# Reading a nanobody interface through its side chains

A phenylalanine lies exposed on a strand of the sensory transduction regulator from Ekhidna, among hydrophobic and charged neighbours. This surface is the target of the nanobody studied here. All structures and binding outcomes below are computed, and none has been measured.

Target sequence: MNYRKFSQNFAKEIGGEFREYDDTQSVIIVPLKDGRFQTVTGHIVEHSGYKREVVHLKSKVCKLTYDIPYLDCLEASKEYPYTKFIVEDGFLKVEAINFLVNLKDKMVKEMILEIAQHADDWELKITGKDIH

Starting nanobody: QWQLVESGGGLVQAGGSLRLSCTASGFDFSDALMGWYRQTAGNEREWVAFITSNGSTKYADSVKGRFTISRDNAKNTVYLQMNSLKPEDTAVYYCAALEIRSQDKSWGQGTPVTVSS

This is the structural model for those sequences.
């Protein structure tokens, strides 16, 4: 699949936005319930071990300076077909990876939506709400 | 680094109008999704409106047709025009930004709005 063309069309389909940066990253802005948004970065790179293109989809959850319930995160990862937690560059993030040749448009749509919802849900859970 | 400053809040009679402003500094405003939220005591912060970096808008059902969000990228400012105000619109209104490339989120300090019946 052509990930760039797919992402442009999908962002439009969901009422979101597509942005490209420095030929290294693209971002889909995913609208969620109640006017919330989450960004999903996309990157296609050749896996050094398998010599095949993989798609990396990522979204930020929060800074690692928060008190993160790592065991709960590990348990939650069992419930999501595509999404896992990672630690990267001082952030807790969620990620989905798959080989580009294995992917169909429907699967990538599901991956993007799952990542966006998962990242947003856990950001609220970990950082709390600014109430009182 | 990032700062969002709201202004334009105050006391207004039901049926009246207010215009809120939020001026941003310290980030690439043209690469930001901007929004307005509101909060009453003892409740969660409620989304009101957002405007994308390319100018597309969306509104909560409770304000649709009464409120208008707009942006002026040259002034790094987002606006919320609030018309036909109701007592239930009484809240502290917060400006919010999501810088798209960095995925960084920022909040303003809030500007209080009181709508008297």
């Amino acid at each position: 699949m052509n990930y760039r063309k797919f992402s442009q069309n999908f962002a439009k389909e969901i009422g979101g936005e597509f942005r490209e940066y420095d030929d290294t990253q693209s971002v889909i802005i995913v609208p969620l319930k109640d006017g919330r948004f989450q960004t999903v970065t996309g990157h296609i790179v050749e896996h050094s071990g398998y010599k095949r293109e993989v798609v990396h989809l990522k979204s930020k959850v929060c800074k690692l300076t928060y008190d993160i319930p790592y065991l709960d995160c590990l348990e939650a990862s069992k419930e999501y077909p595509y999404t896992k937690f990672i630690v990267e560059d001082g952030f807790l993030k969620v990620e989905a990876i798959n080989f580009l040749v294995n992917l169909k448009d429907k699967m990538v749509k599901e991956m993007i939506l799952e990542i966006a919802q998962h990242a947003d849900d856990w950001e609220l859970k970990i950082t709390g709400k600014d109430i009182h | 680094q990032w700062q969002l400053v709201e202004s334009g809040g105050g006391l207004v009679q039901a049926g009246g109008s207010l215009r809120l402003s939020c001026t941003a500094s310290g980030f690439d405003f043209s690469d930001a999704l901007m929004g307005w939220y509101r909060q009453t005591a003892g409740n969660e912060r409620e989304w009101v409106a957002f405007i994308t970096s390319n100018g597309s808008t969306k509104y909560a059902d409770s304000v649709k047709g009464r409120f208008t969000i707009s942006r002026d990228n040259a002034k790094n400012t987002v606006y919320l025009q609030m018309n036909s105000l109701k007592p239930e619109d009484t809240a502290v209104y917060y400006c919010a930004a999501l810088e798209i490339r960095s995925q960084d989120k920022s909040w303003g300090q809030g500007t209080p709005v009181t709508v008297s019946s």

That phenylalanine is target Phe37. Numbering runs sequentially along each chain, without an antibody scheme. Each trial changes the current lead, meaning the best-ranked nanobody so far.

## Trial 1: D31I and S102P

Problem: In CDR1, binder Asp31 forms a salt bridge with target Arg19 and a hydrogen bond with Tyr21. In CDR3, the backbone of Ser102 bonds to target Lys60. What happens with isoleucine and proline in their places?

Solution: Computed binding falls sharply, and the start remains the current lead. No reliable pose emerges. Losing the charge pair or constraining the loop could each be responsible.

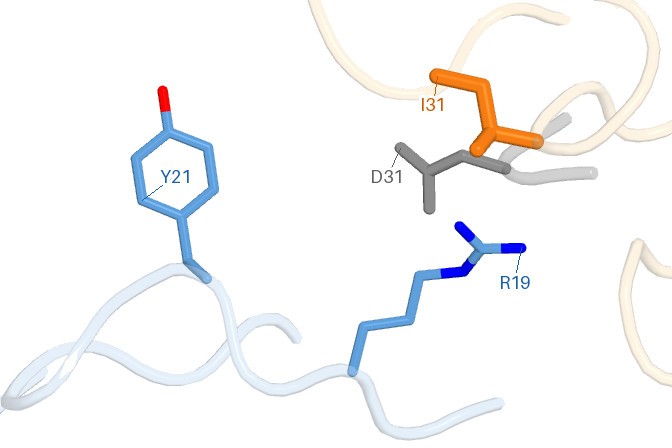
D31I beside target Arg19 and Tyr21, with the old side chain gray, the new one orange and target residues blue. Each close-up shows one of several predicted models, with close polar atoms joined by dashes; only those that persist from model to model count as bonds in the text.

## Trial 2: R101H

Problem: Arg101 in CDR3 rests against target Tyr21. How does histidine compare?

Solution: It ranks worse and is dropped. Histidine still meets Tyr21, but binder Asp31 loses that residue and binder Ile100 loses target Val27. Arginine may help position the surrounding contacts.

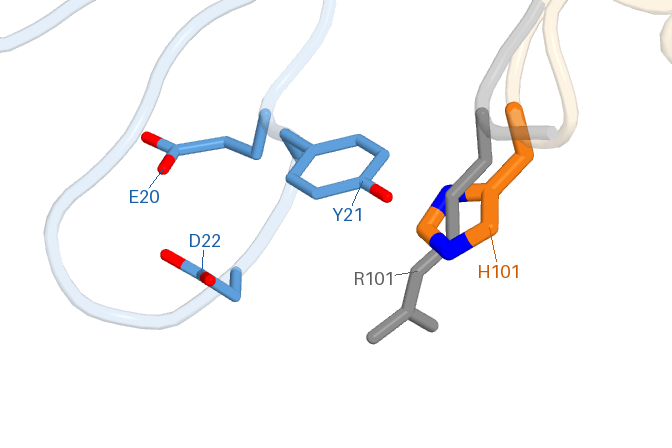
R101H beside target Glu20, Tyr21 and Asp22.

## Trial 3: Q103G

Problem: Gln103 in CDR3 hydrogen-bonds to target Thr39 and the Lys60 backbone. What does removing its side chain do?

Solution: Computed binding goes up, and Q103G joins the current lead. Glycine only grazes Thr39, while binder Lys105 gains a salt bridge to target Asp120. A less crowded or more flexible loop may outweigh the lost bonds.

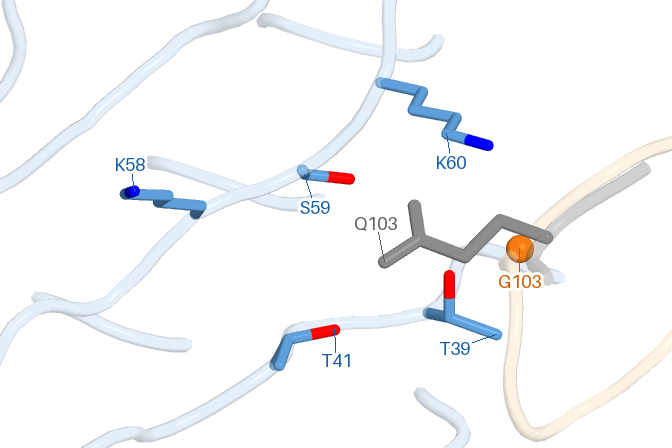
Q103G near target Thr39 and Lys60.

## Trial 4: A96V and G103V

Problem: In CDR3, Ala96 has no lasting target contact, and Gly103 brushes target Thr39. How does valine fare at both?

Solution: The variant ranks far worse and is set aside, with no dependable pose. Branched side chains may distort the loop, though neither change is tested alone.

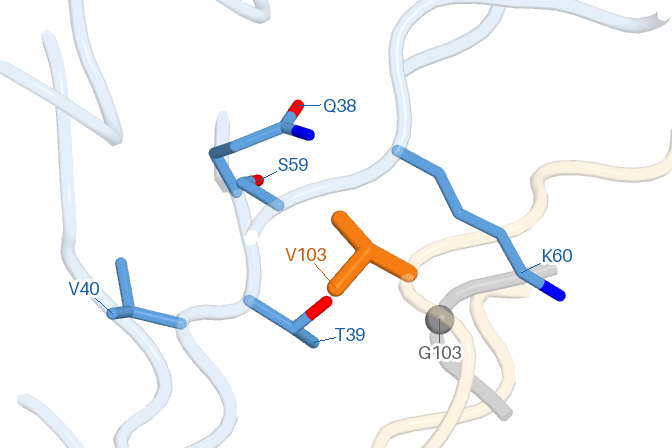
G103V laid onto the earlier design's pose, near target Gln38, Thr39 and Lys60.

## Trial 5: T52R and G103S

Problem: Thr52 in CDR2 only just reaches target Glu17, as Gly103 does target Thr39. What follows from larger polar residues?

Solution: Computed binding goes down, so neither is kept. Arg52 pairs with Glu17 and Ser103 bonds to Thr39, but binder Ser53 loses its bond to Glu17 and binder Lys105 its bridge to target Asp120. The new contacts may come at the expense of existing ones.

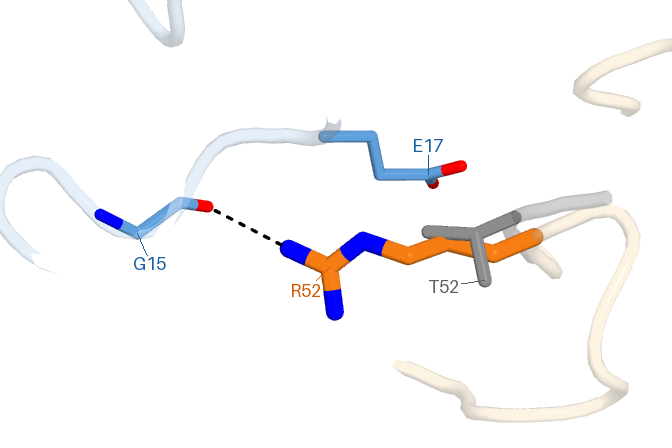
T52R beside target Gly15 and Glu17.

## Trial 6: L98F, R101P and D104G

Problem: Along CDR3, Leu98 touches target Thr39, Arg101 holds target Tyr21, and Asp104 pairs with target Lys60. What happens when all three change?

Solution: The ranking drops steeply, and the current lead stands. The binder cannot be placed with confidence. Proline and glycine could reshape the loop, but the individual effects are unknown.

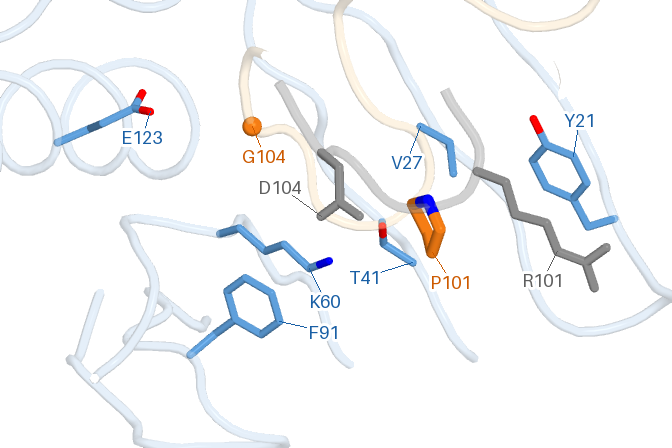
R101P and D104G laid onto the earlier design's pose, near target Tyr21 and Lys60.

## Trial 7: S53M, I100Q and K105M

Problem: Ser53 in CDR2 bonds to target Glu17 and Arg19. In CDR3, Ile100 lies against target Arg19, Val27 and Ile29, while Lys105 pairs with target Asp120 and Glu123. What does switching their polarity do?

Solution: Computed binding goes far down, and the changes are discarded. The pose is uncertain. Plausibly, methionine cannot replace the polar bonds, and glutamine suits the hydrophobic patch poorly.

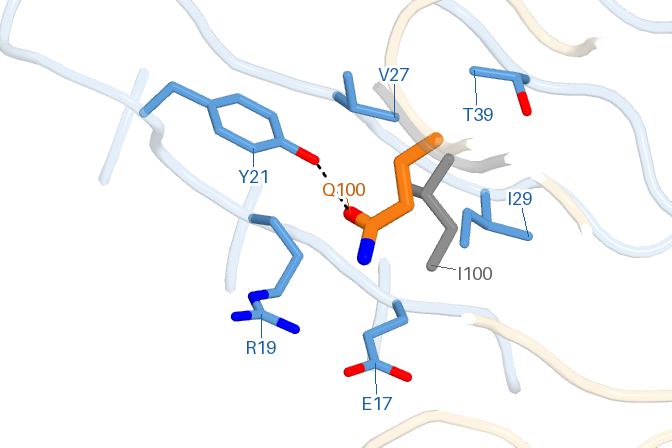
I100Q near target Arg19, Val27 and Ile29.

## Trial 8: T52Y and S53T

Problem: Binder Thr52 skims target Glu17, while its neighbour Ser53 bonds to target Glu17 and Arg19. How do an aromatic ring and an extra methyl group fare?

Solution: The pair ranks better and enters the current lead. Tyr52 covers target Gly16, Glu17 and Phe37 and bonds to the Gly15 backbone, while Thr53 retains serine's bonds. The target's glycines probably leave room for a ring, although the gain belongs to the pair.

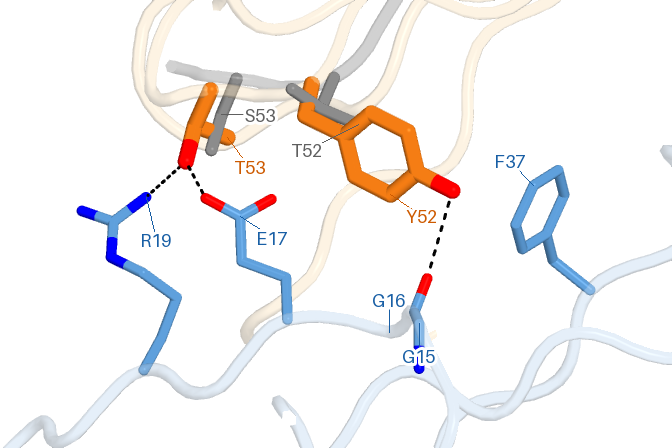
T52Y and S53T beside target Gly15, Gly16, Glu17, Arg19 and Phe37.

## Trial 9: Y52F, A97L and R101S

Problem: Binder Tyr52 bonds to target Gly15, Ala97 in CDR3 has no stable target partner, and binder Arg101 leans on target Tyr21. Where do these replacements rank?

Solution: They rank worse and are left behind. Phe52 keeps the ring contacts without the hydrogen bond, Ser101 still meets Tyr21, and Leu97 finds no partner. The missing hydroxyl may matter, as may the loss of arginine.

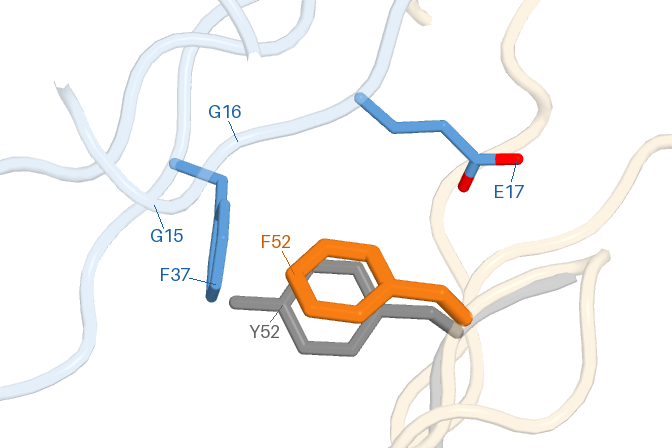
Y52F beside target Gly15, Gly16, Glu17 and Phe37.

## Trial 10: Y52F, N54L and R101G

Problem: Binder Tyr52 and Arg101 engage target Gly15 and Tyr21 respectively, and Asn54 in CDR2 lightly touches target Glu17. What does this combination do?

Solution: Computed binding drops markedly, leaving the current lead in place. The Gly15 bond disappears, Leu54 hardly reaches Glu17, and Gly101 keeps only its backbone bond to Tyr21. Lost packing on Tyr21 may add to the cost.

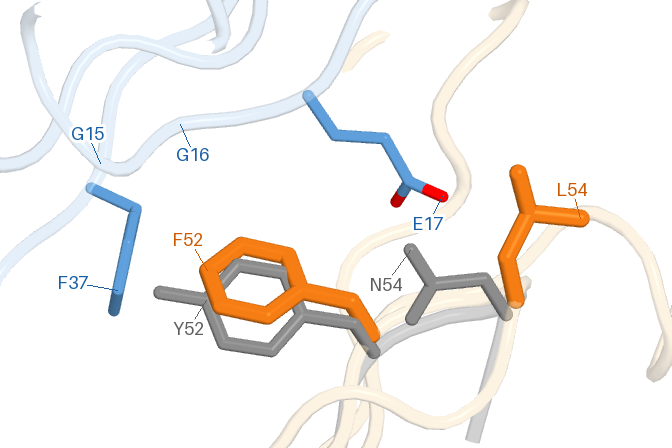
Y52F and N54L near target Gly15, Glu17 and Phe37.

## Trial 11: L33F, T53S and K105R

Problem: Leu33 in CDR1 touches target Ile29 and Phe37. Binder Thr53 bonds to target Glu17 and Arg19, and binder Lys105 pairs with target Asp120 and Glu123. How do chemically similar replacements compare?

Solution: Computed binding rises, and all three are carried forward. Phe33 keeps leucine's partners, and Ser53 keeps the hydrogen bonds. Arg105 leaves the acids to lie against target Phe37 and His132, bonding to the latter's backbone. This trial alone cannot apportion the credit.

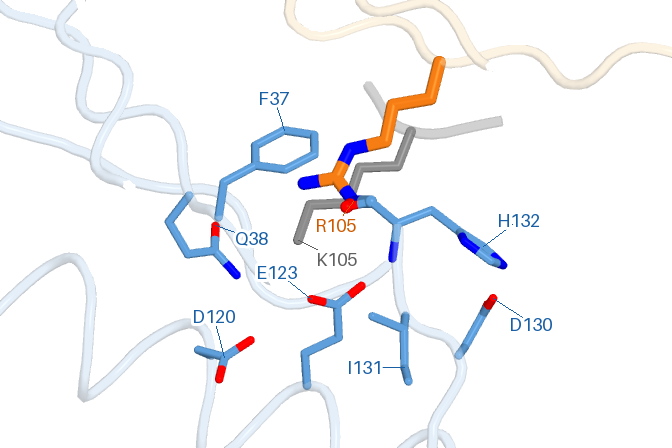
K105R near target Phe37, Asp120, Glu123 and His132.

## Trial 12: I100A

Problem: Binder Ile100 sits against target Arg19, Val27 and Ile29. What happens when it shrinks to alanine?

Solution: The design ranks far worse, so isoleucine stays. Alanine makes only glancing contact with the patch, and binder Phe33 loses target Phe37. This spot apparently needs nonpolar bulk.

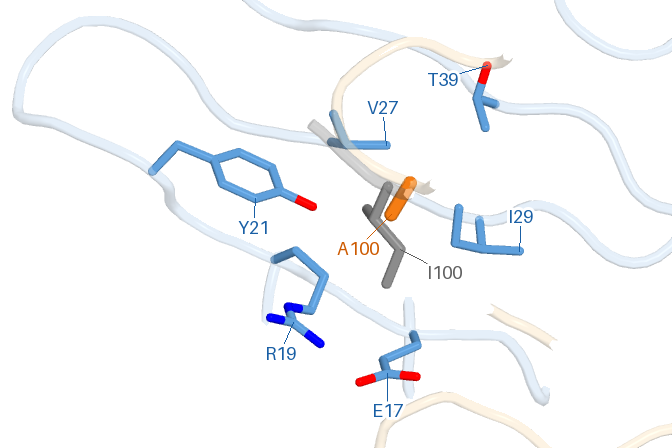
I100A beside target Arg19, Val27 and Ile29.

## Trial 13: R105K

Problem: Binder Arg105 rests on target Phe37 and His132. How does a return to lysine, with the same charge, compare?

Solution: Computed binding goes down, and arginine is retained. Lysine regains the salt bridges to target Asp120 and Glu123 but gives up the ring packing. This isolates a benefit from arginine, perhaps because its flat guanidinium group suits aromatic surfaces.

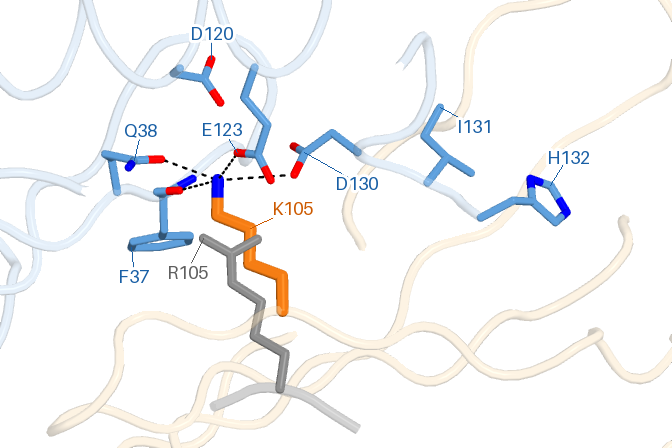
R105K near target Phe37, Asp120, Glu123 and His132.

## Trial 14: I100T

Problem: Binder Ile100 covers target Val27 and Ile29 beside Arg19. What does threonine, also branched but smaller and polar, do here?

Solution: A large fall in computed binding rules it out. Threonine reaches the same residues, so the contacts alone do not explain this. Burying a hydroxyl against nonpolar atoms is a likely cost.

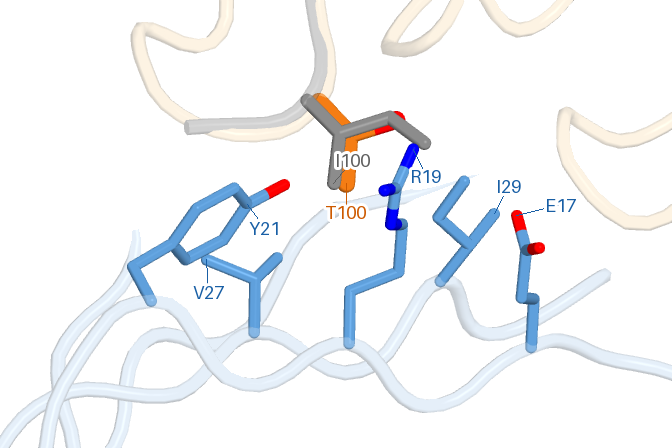
I100T beside target Arg19, Val27 and Ile29.

## Trial 15: S53D

Problem: Binder Ser53 bonds to both acidic Glu17 and basic Arg19 on the target. How does a negative charge fare between them?

Solution: It ranks much worse and is not kept. Asp53 pairs with Arg19 but loses Glu17, the pose shifts, and binder Asp31 loses its own bridge to Arg19. Repulsion from Glu17 and competition for Arg19 are plausible causes.

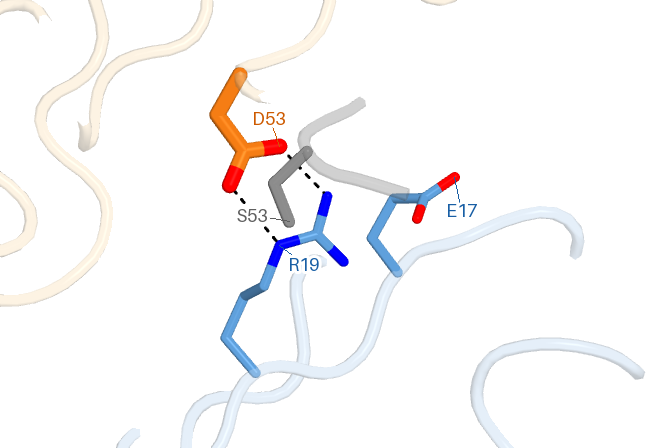
S53D beside target Glu17 and Arg19.

## Trial 16: F33W

Problem: Binder Phe33 contacts target Ile29 and Phe37. What does a larger ring bring?

Solution: Computed binding falls steeply, and phenylalanine remains. Tryptophan adds contacts with target Gly16 and Glu17, but binder Tyr52 loses target Ile29, and binder Ser30 and Asn54 lose backbone bonds to the target. The ring may crowd its neighbours.

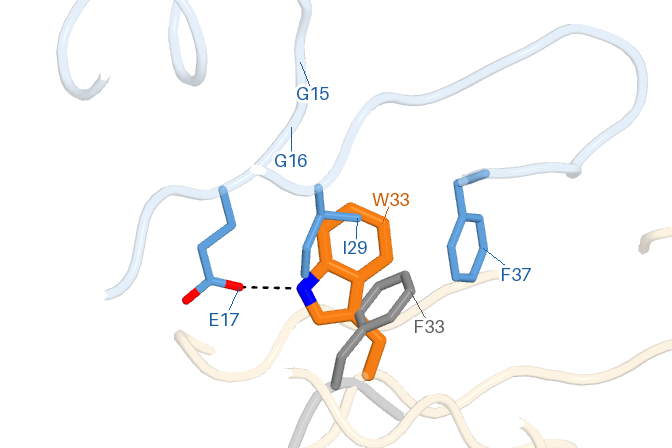
F33W near target Gly16, Glu17, Ile29 and Phe37.

## Trial 17: S102I

Problem: Binder Ser102 holds target Lys60 through a backbone bond. What happens when its side chain becomes isoleucine?

Solution: The variant ranks far worse, so serine stays. The bond survives, and the contacts offer no clear explanation. A bulky, branched residue may strain this part of the loop.

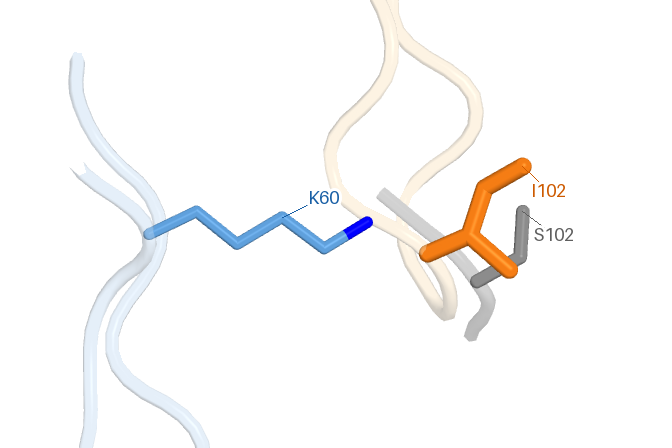
S102I beside target Lys60.

## Trial 18: S53T and R105K

Problem: Binder Ser53 bonds to target Glu17 and Arg19, and binder Arg105 lies on target Phe37 and His132. How do threonine and lysine fare together?

Solution: Computed binding declines, and the current lead holds. Thr53 keeps the bonds, while Lys105 regains its salt bridges and touches target Ile131 and His132. Lost packing on Phe37 may contribute, as in trial 13, but threonine's own effect is unresolved.

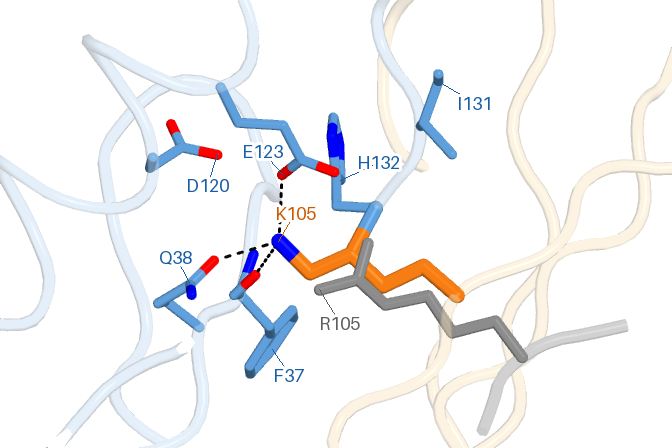
R105K near target Phe37, Asp120, Glu123, Ile131 and His132.

## The resulting design: L33F, T52Y, Q103G and K105R

The best design overall comes from trial 11. It ranks far better than the start, and its interface is predicted with confidence.

Final nanobody: QWQLVESGGGLVQAGGSLRLSCTASGFDFSDAFMGWYRQTAGNEREWVAFIYSNGSTKYADSVKGRFTISRDNAKNTVYLQMNSLKPEDTAVYYCAALEIRSGDRSWGQGTPVTVSS

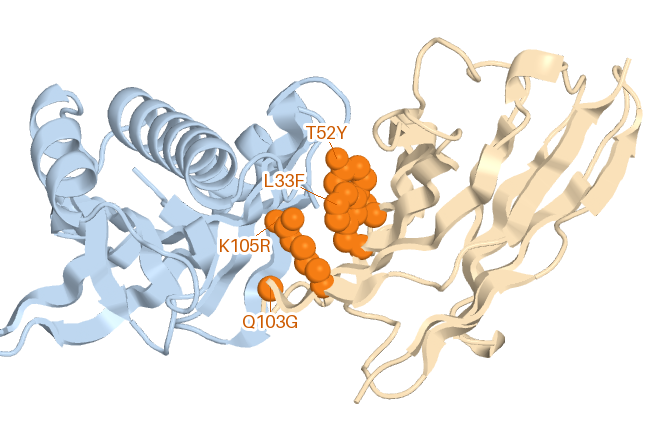
The whole final complex, with the target pale blue, the binder pale orange and side chains that differ from the start as orange spheres.

## What this target wants

The predictions favor a closely fitted hydrophobic centre. Binder Ile100 covers target Val27 and Ile29, while binder Phe33, Phe50 and Leu98 gather around target Phe37. Alongside, they favor arginine over lysine at binder position 105, against target Phe37 and His132. The best-ranked designs also lay binder Tyr52 over the target's glycines.

Around that centre, they favor keeping binder Asp31 paired with target Arg19, a small neutral hydroxyl at binder position 53 between target Glu17 and Arg19, and binder Arg101 on target Tyr21. CDR3 ranks best with small residues at 102 and 103.

The changes to avoid in the binder are a smaller or polar residue at 100, a negative charge at 53, tryptophan at 33 and isoleucine at 102. An added contact can accompany weaker predicted binding, so each change is best judged together with what its neighbours lose.